Substitutions in a minibinder against a cyanobacterial NUDIX hydrolase

The target is a NUDIX hydrolase from Cyanobacteriota.

Target sequence: MAKITTLSIPQSAVIPYRIQDGKLEILLITSSGGKRWIIPKGMIEIFMKPHDSAAKEAWEEAGVVGEVSETPIGTYSYKKSGCTFLVEVFALRVDTVFHHWPEAKIRKREWLSYKQAIKRIEESDLKQILLEFPLHIMSV

Starting binder: EEKKEERKERLERMEEIFEEAQKVLIRIIELANSDKEEFIREIKKFDRLFRDFKRYVKPLLEDDDDDDPDDEIIRGFVVFFFKAEKIIKKLIKQ

Structure prediction before any mutation:
């Protein structure tokens, strides 16, 4: 009886974070065109769980590795190129920041305070997830 | 203008990947009930093609431009890989 009336293409993403001197900092990267500040994200690889795929995107796009949450901290959708994408967002506690990484030539990255990261993000649905972010990383 | 040429080259590369991926998907379907080693080998090849496609399509999906004349073609590629993944996962389970 249930029919799929809307095609949603799955993606996964991470919010990379660290606690520096007792303060929450978020790592953002520029889009490929350099015009916007975003989080690492991409379509999920065939043989990966969503959180593992999101962690791989963080390495490739942002040059960071760490511990990724096994469950999403939020989801949002957006439309592009006639497709609807459904994004699961995970938290990545960064252990290591590398100087050389796959997309270093085309992306900038920046550690920001929590409040600065919220202001830098233009996408309202992602802002909403980021507003709730401290609650998710404080849950044990 | 330089960005238009880069975009054209990117689309051409994506089309090449798409065409090869179609051939590989057909082989996967044909191999599903026969040679298990070759079946797995072709799936790994498809996975590599998908990873290449992701790299080429990513800037186009992050682009701010709304009314892109190539949107229909890009949608066709994205939908193909999404549906192909579902087919492959079904075949692995059987």
């Amino acid at each position: 009886m249930a029919k799929i009336t809307t095609l949603s293409i799955p993606q996964s993403a991470v919010i990379p974070y660290r606690i520096q001197d007792g303060k929450l900092e978020i790592l953002l990267i520029t889009s490929s065109g350099g015009k916007r500040w975003i989080i690492p994200k991409g379509m999920i690889e065939i043989f990966m769980k969503p959180h593992d795929s999101a962690a791989k995107e963080a390495w490739e796009e942002a040059g960071v590795v760490g511990e990724v949450s096994e469950t999403p901290i939020g989801t949002y959708s957006y439309k592009k190129s006639g497709c609807t994408f459904l994004v699961e967002v995970f938290a990545l506690r960064v252990d290591t920041v590398f100087h050389h990484w796959p997309e270093a030539k085309i992306r900038k990255r920046e550690w920001l305070s929590y409040k600065q990261a919220i202001k830098r993000i233009e996408e309202s649905d992602l802002k909403q997830i980021l507003l709730e972010f401290p609650l998710h990383i404080m849950s044990v | 203008e330089e960005k238009k040429e880069e975009r054209k080259e990117r689309l051409e590369r994506m089309e090449e990947i798409f065409e090869e991926a179609q051939k590989v998907l057909i082989r996967i379907i044909e191999l599903a009930n026969s040679d298990k080693e070759e079946f797995i080998r072709e799936i790994k090849k498809f996975d590599r093609l998908f990873r290449d496609f992701k790299r080429y399509v990513k800037p186009l999906l992050e682009d701010d431009d709304d009314d892109d004349p190539d949107d229909e073609i890009i949608r066709g590629f994205v939908v193909f890989f999404f549906k192909a993944e579902k087919i492959i996962k079904k075949l692995i389970k059987q």

All structures and binding changes described here are computational predictions, with no measurement to confirm them.

1. Problem: What does E85I do to the starting binder? Solution: Predicted affinity rises, and E85I is carried forward. Position 85, in the binder's third helix, lies against target I46 before and after. Isoleucine probably suits that nonpolar neighbor better than a charged glutamate does, although binder I92 loses contact with target F47.

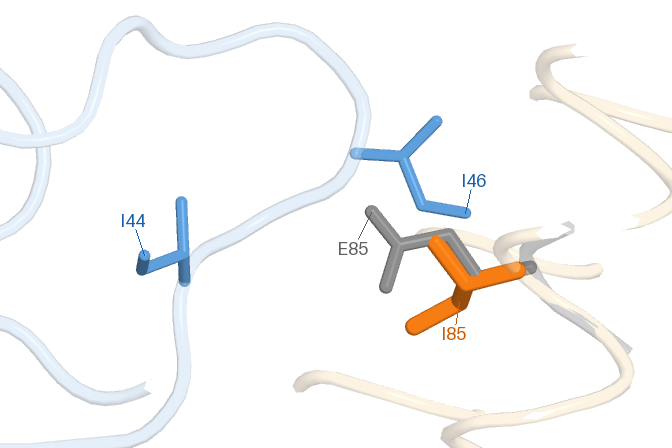
E85I beside target I44 and I46, with the old side chain gray, the new one orange and target residues blue. Dashes in these pictures mark polar contacts in a single prediction; a bond that most other predictions lack is treated as absent in the text.

2. Problem: What happens when K44Y/K89R is added? Solution: Computed binding goes up, and both substitutions are kept. In the second helix, binder K44 only grazes target F47, whereas Y44 rests against it. Binder R89 retains the lysine's contact with target I46 and adds hydrogen bonds to the backbone of E45 and I46. Binder D47 also gains a bond to that I46 backbone. Aromatic packing and hydrogen bonding may both help, but their shares cannot be separated.

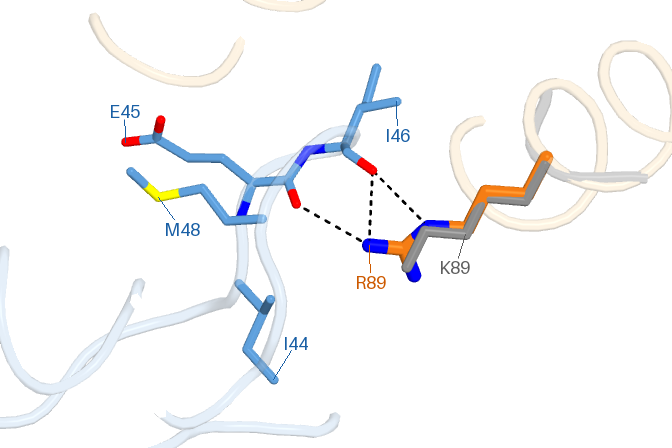
K89R with target I44, E45, I46 and M48.

3. Problem: How does F81M/F82H compare with the best design so far? Solution: Predicted affinity is lower, so the pair is dropped. Neither residue at binder position 81 steadily touches the target, and H82 keeps the phenylalanine's contacts with target L7, I9 and P10. Farther away, binder D47 and K58 lose their hydrogen bonds to the target backbone. This trial alone cannot say which substitution is responsible.

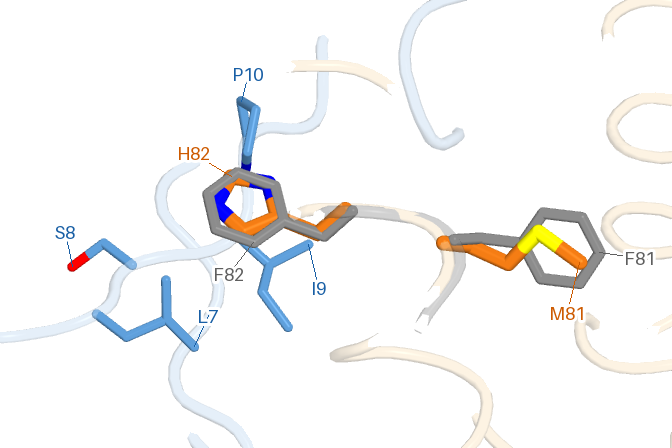
F81M/F82H with target L7, S8, I9 and P10.

4. Problem: Does reversing a charge with K86E matter? Solution: Predicted affinity is about the same, and K86 stays. This third-helix position has no lasting target contact as lysine or glutamate, which probably explains the tolerance.

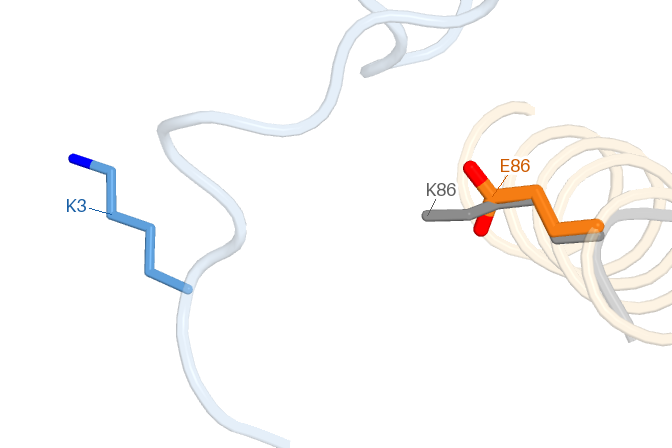
K86E with target K3.

5. Problem: What about K83E, in the same helix? Solution: Computed binding holds level, and the substitution is not kept. Binder K83 has no steady partner, and E83 merely brushes target L7. Binder E62 stops packing against target S32, at no evident cost.

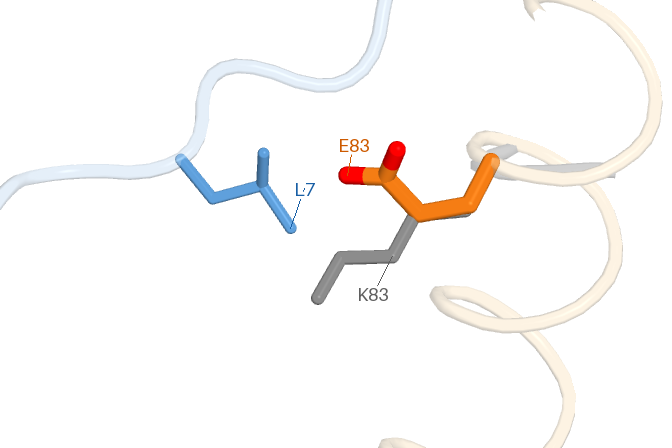
K83E with target L7.

6. Problem: What does F82H do by itself? Solution: Predicted affinity is essentially unchanged, so F82 remains. Histidine's flat ring covers target L7, I9 and P10 much as phenylalanine's does. The decline in trial 3 therefore seems to stem from F81M, alone or in combination with F82H.

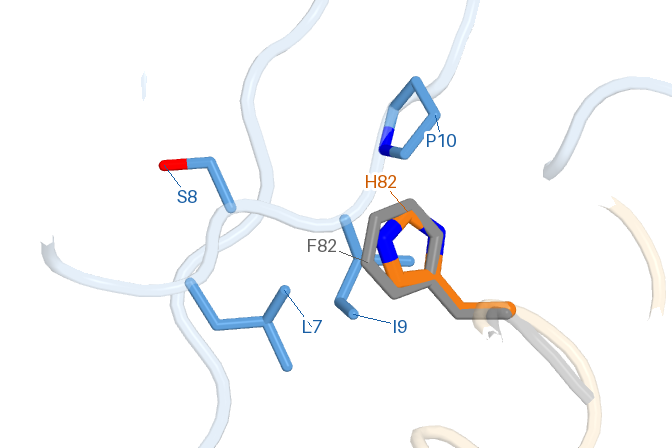
F82H with target L7, S8, I9 and P10.

7. Problem: How does R75K fare? Solution: The design is about as likely to bind, by the model, and R75 is retained. Both side chains reach from the third helix to target G82 and C83, but lysine lacks arginine's hydrogen bond to the G82 backbone. That bond appears dispensable.

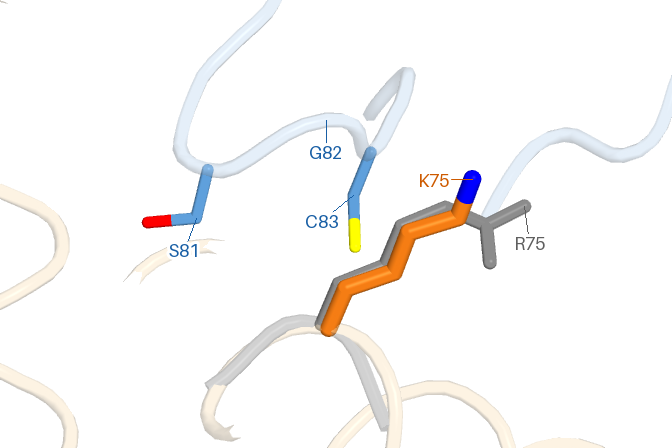
R75K with target S81, G82 and C83.

8. Problem: What is the effect of E12A in the first helix? Solution: Computed binding stays where it was, and the substitution is left out. Binder position 12 lies away from the target, so removing its charge alters no contact.

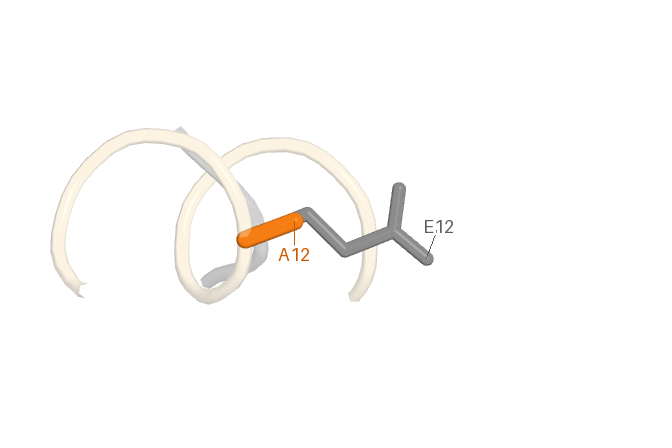
E12A, with no target residue near enough to be drawn.

9. Problem: What follows from F77Y/F82H? Solution: Predicted affinity is similar, and neither substitution is adopted. Binder position 77 makes no consistent target contact with or without the added hydroxyl, while H82 again lies on target L7, I9 and P10.

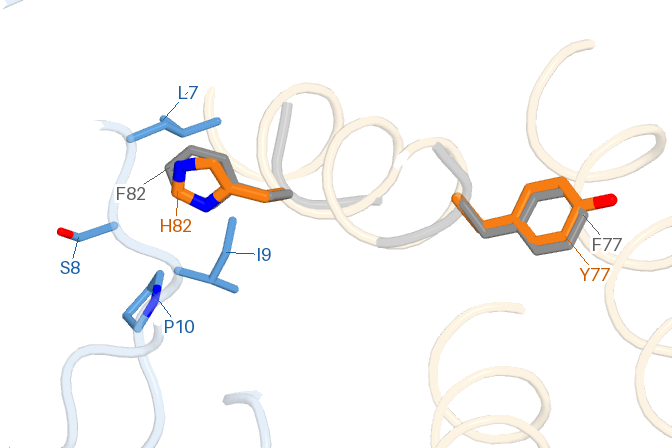
F77Y/F82H with target L7, S8, I9 and P10.

10. Problem: What if F82M replaces the ring with a flexible chain? Solution: Computed binding is comparable, and F82 stays. Methionine holds on to target I9 but gives up L7 and P10, and binder V78 loses target F85. Full coverage of this patch by a ring is apparently not required.

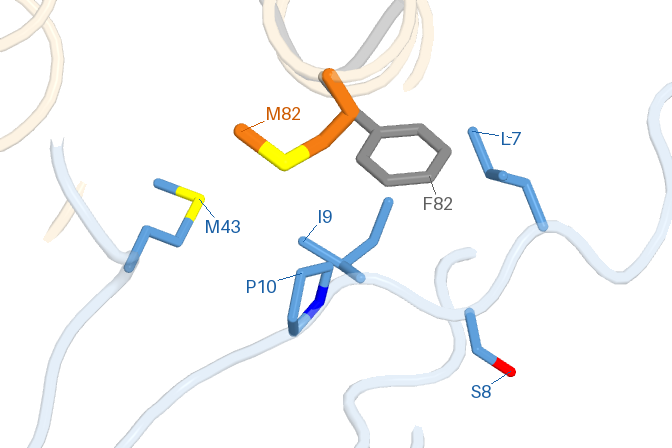
F82M with target L7, S8, I9, P10 and M43.

11. Problem: What does D64N do in the loop between the second and third helices? Solution: Predicted affinity hardly moves, and D64 is retained. The aspartate lies against target K35 and R36 and forms a salt bridge with R36. Neutral N64 instead bonds through its backbone to target K80, while binder D63 gains hydrogen bonds to target S31, S32 and G33. This rearrangement may offset the lost charge pair.

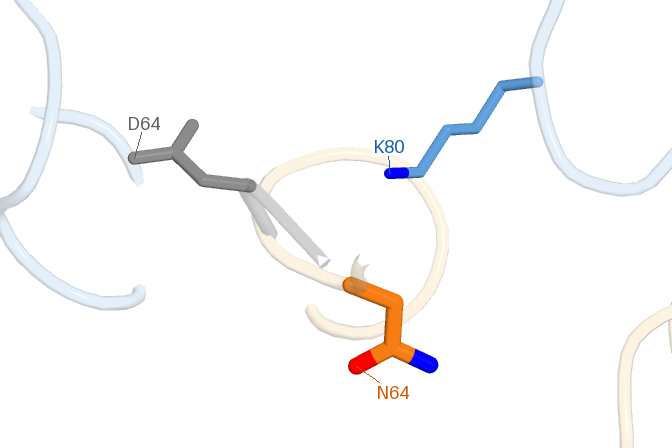
D64N with target K80, the old binder laid onto the new pose.

12. Problem: How does D63S/R75K perform? Solution: It is expected to leave affinity about the same and is not carried forward. Binder S63 loses the aspartate's salt bridge with target K80 but preserves the backbone hydrogen bond to it. Binder K75 again touches target G82 and C83 without bonding to G82. Neither lost interaction seems essential.

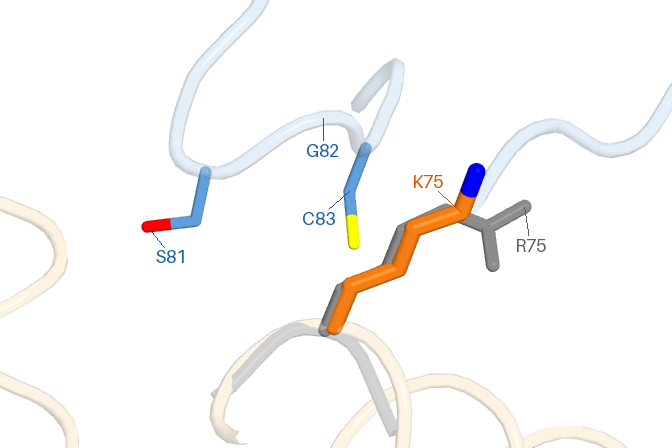
R75K with target S81, G82 and C83.

13. Problem: What comes of F50T/D64P? Solution: Predicted affinity falls sharply, and the pair is discarded. In the second helix, binder F50 covers target M43 and E45, whereas the small T50 only skims I46. Binder P64 still touches target R36 but loses the salt bridge and the K35 contact, and binder I43 and D47 let go of target I46. Since D64N is tolerated, lost packing at 50 or proline's rigid backbone is a likelier cause than lost charge, though neither is tested alone.

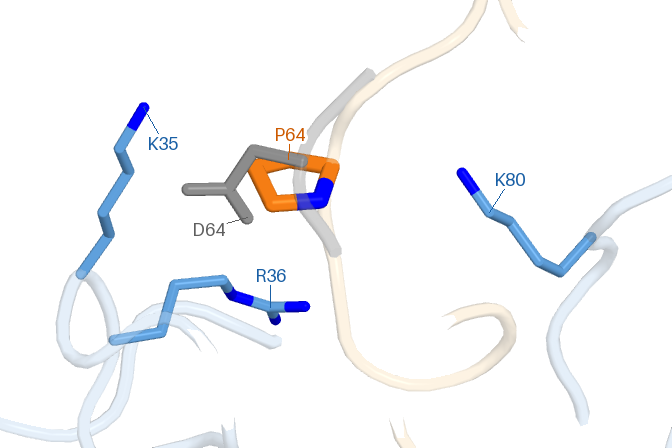
D64P with target K35, R36 and K80.

14. Problem: What is the result of V78Y/K86E? Solution: The design is far less likely to bind, by the model, and is set aside. K86E is neutral alone and still makes no steady contact, which points to V78Y. Binder V78 fits against target I9, C83 and F85, and tyrosine reaches M43 and S81 as well. Binder I43 and D47 meanwhile lose target I46, suggesting that the bulky ring shifts the binder out of place.

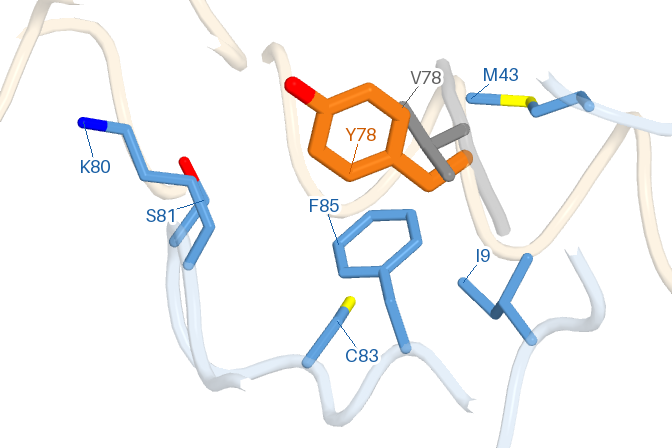
V78Y with target I9, M43, K80, S81, C83 and F85.

15. Problem: How does R51Q/F82L turn out? Solution: It is expected to reduce affinity greatly and is dropped. In the second helix, Q51 trades arginine's packing on target E45 for a hydrogen bond and removes a positive charge near target K56. Binder L82 still touches target L7, I9 and P10. These local contacts do not explain the decline, though binder I43 and D47 again lose target I46. Tolerance of histidine and methionine at 82 casts suspicion on R51Q, but branched leucine could also be responsible.

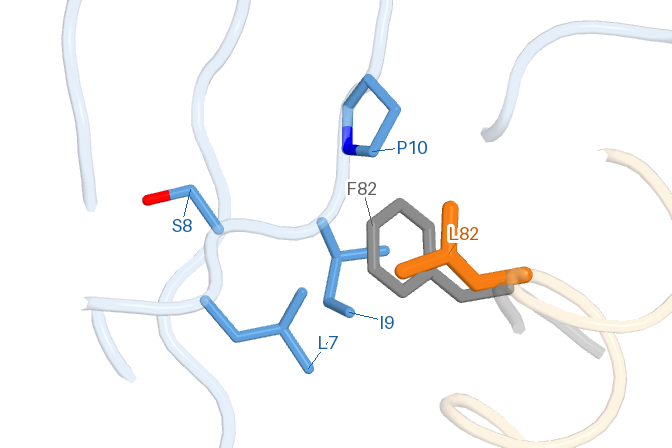
F82L with target L7, S8, I9 and P10.

16. Problem: What does I43Y do in the second helix? Solution: Computed binding goes down, so I43 stays. Binder I43 touches both target I46 and F47, while tyrosine reaches only F47. Binder D47 also loses its packing and backbone bond with target I46. The larger ring probably fits poorly against this target loop.

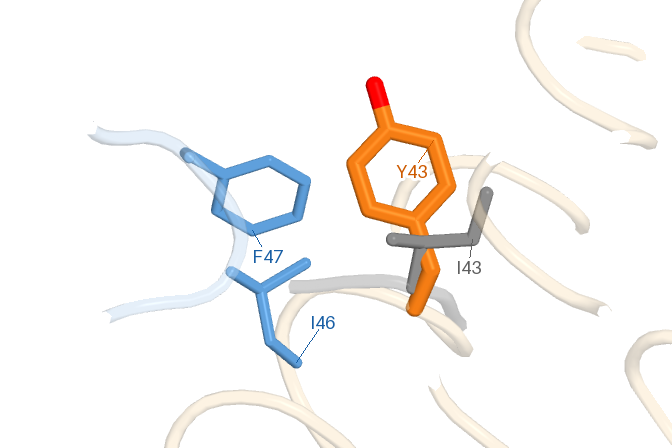
I43Y with target I46 and F47.

The best design overall comes from trial 2 and carries K44Y/E85I/K89R. Its predicted affinity is much higher than that of the starting binder, and its modelled interface is confident.

Final binder: EEKKEERKERLERMEEIFEEAQKVLIRIIELANSDKEEFIREIYKFDRLFRDFKRYVKPLLEDDDDDDPDDEIIRGFVVFFFKAIKIIRKLIKQ

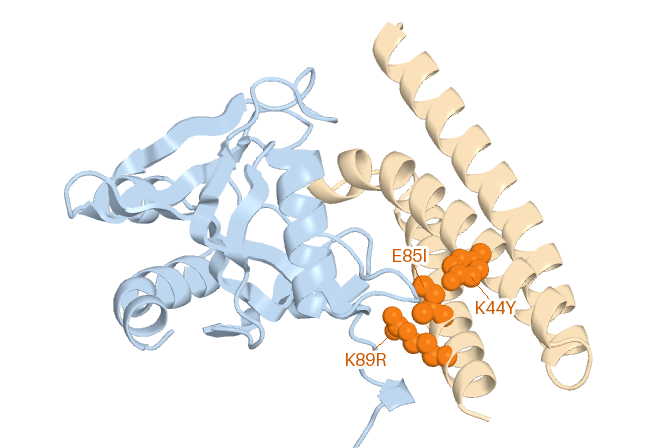
The final complex, with the target pale blue, the binder pale orange and side chains that differ from the start as orange spheres.

The predictions favor a close fit around the target loop from M43 to F47. Binder I43, I85 and I88 give target I46 aliphatic neighbors, Y44 offers F47 a ring, and D47 and R89 hydrogen-bond to the loop's backbone. Every trial with lower predicted affinity loses the bond from binder D47 to target I46.

Nearby, binder F50 covers target M43 and E45, and R51 lies against E45. Both are safest left alone, though each is changed only in a pair. Binder K54 and K58 supply positive charges for target E45, E57 and E61, but are untested. The patch of target I9, C83 and F85 appears to prefer a compact nonpolar residue at binder position 78.

The model is more permissive at binder position 82, which accepts phenylalanine, histidine or methionine, and the individual salt bridges from 63 and 64 appear optional. It disfavors glutamate at 85, tyrosine at 43 and probably at 78, and the pairs F81M/F82H, F50T/D64P and R51Q/F82L.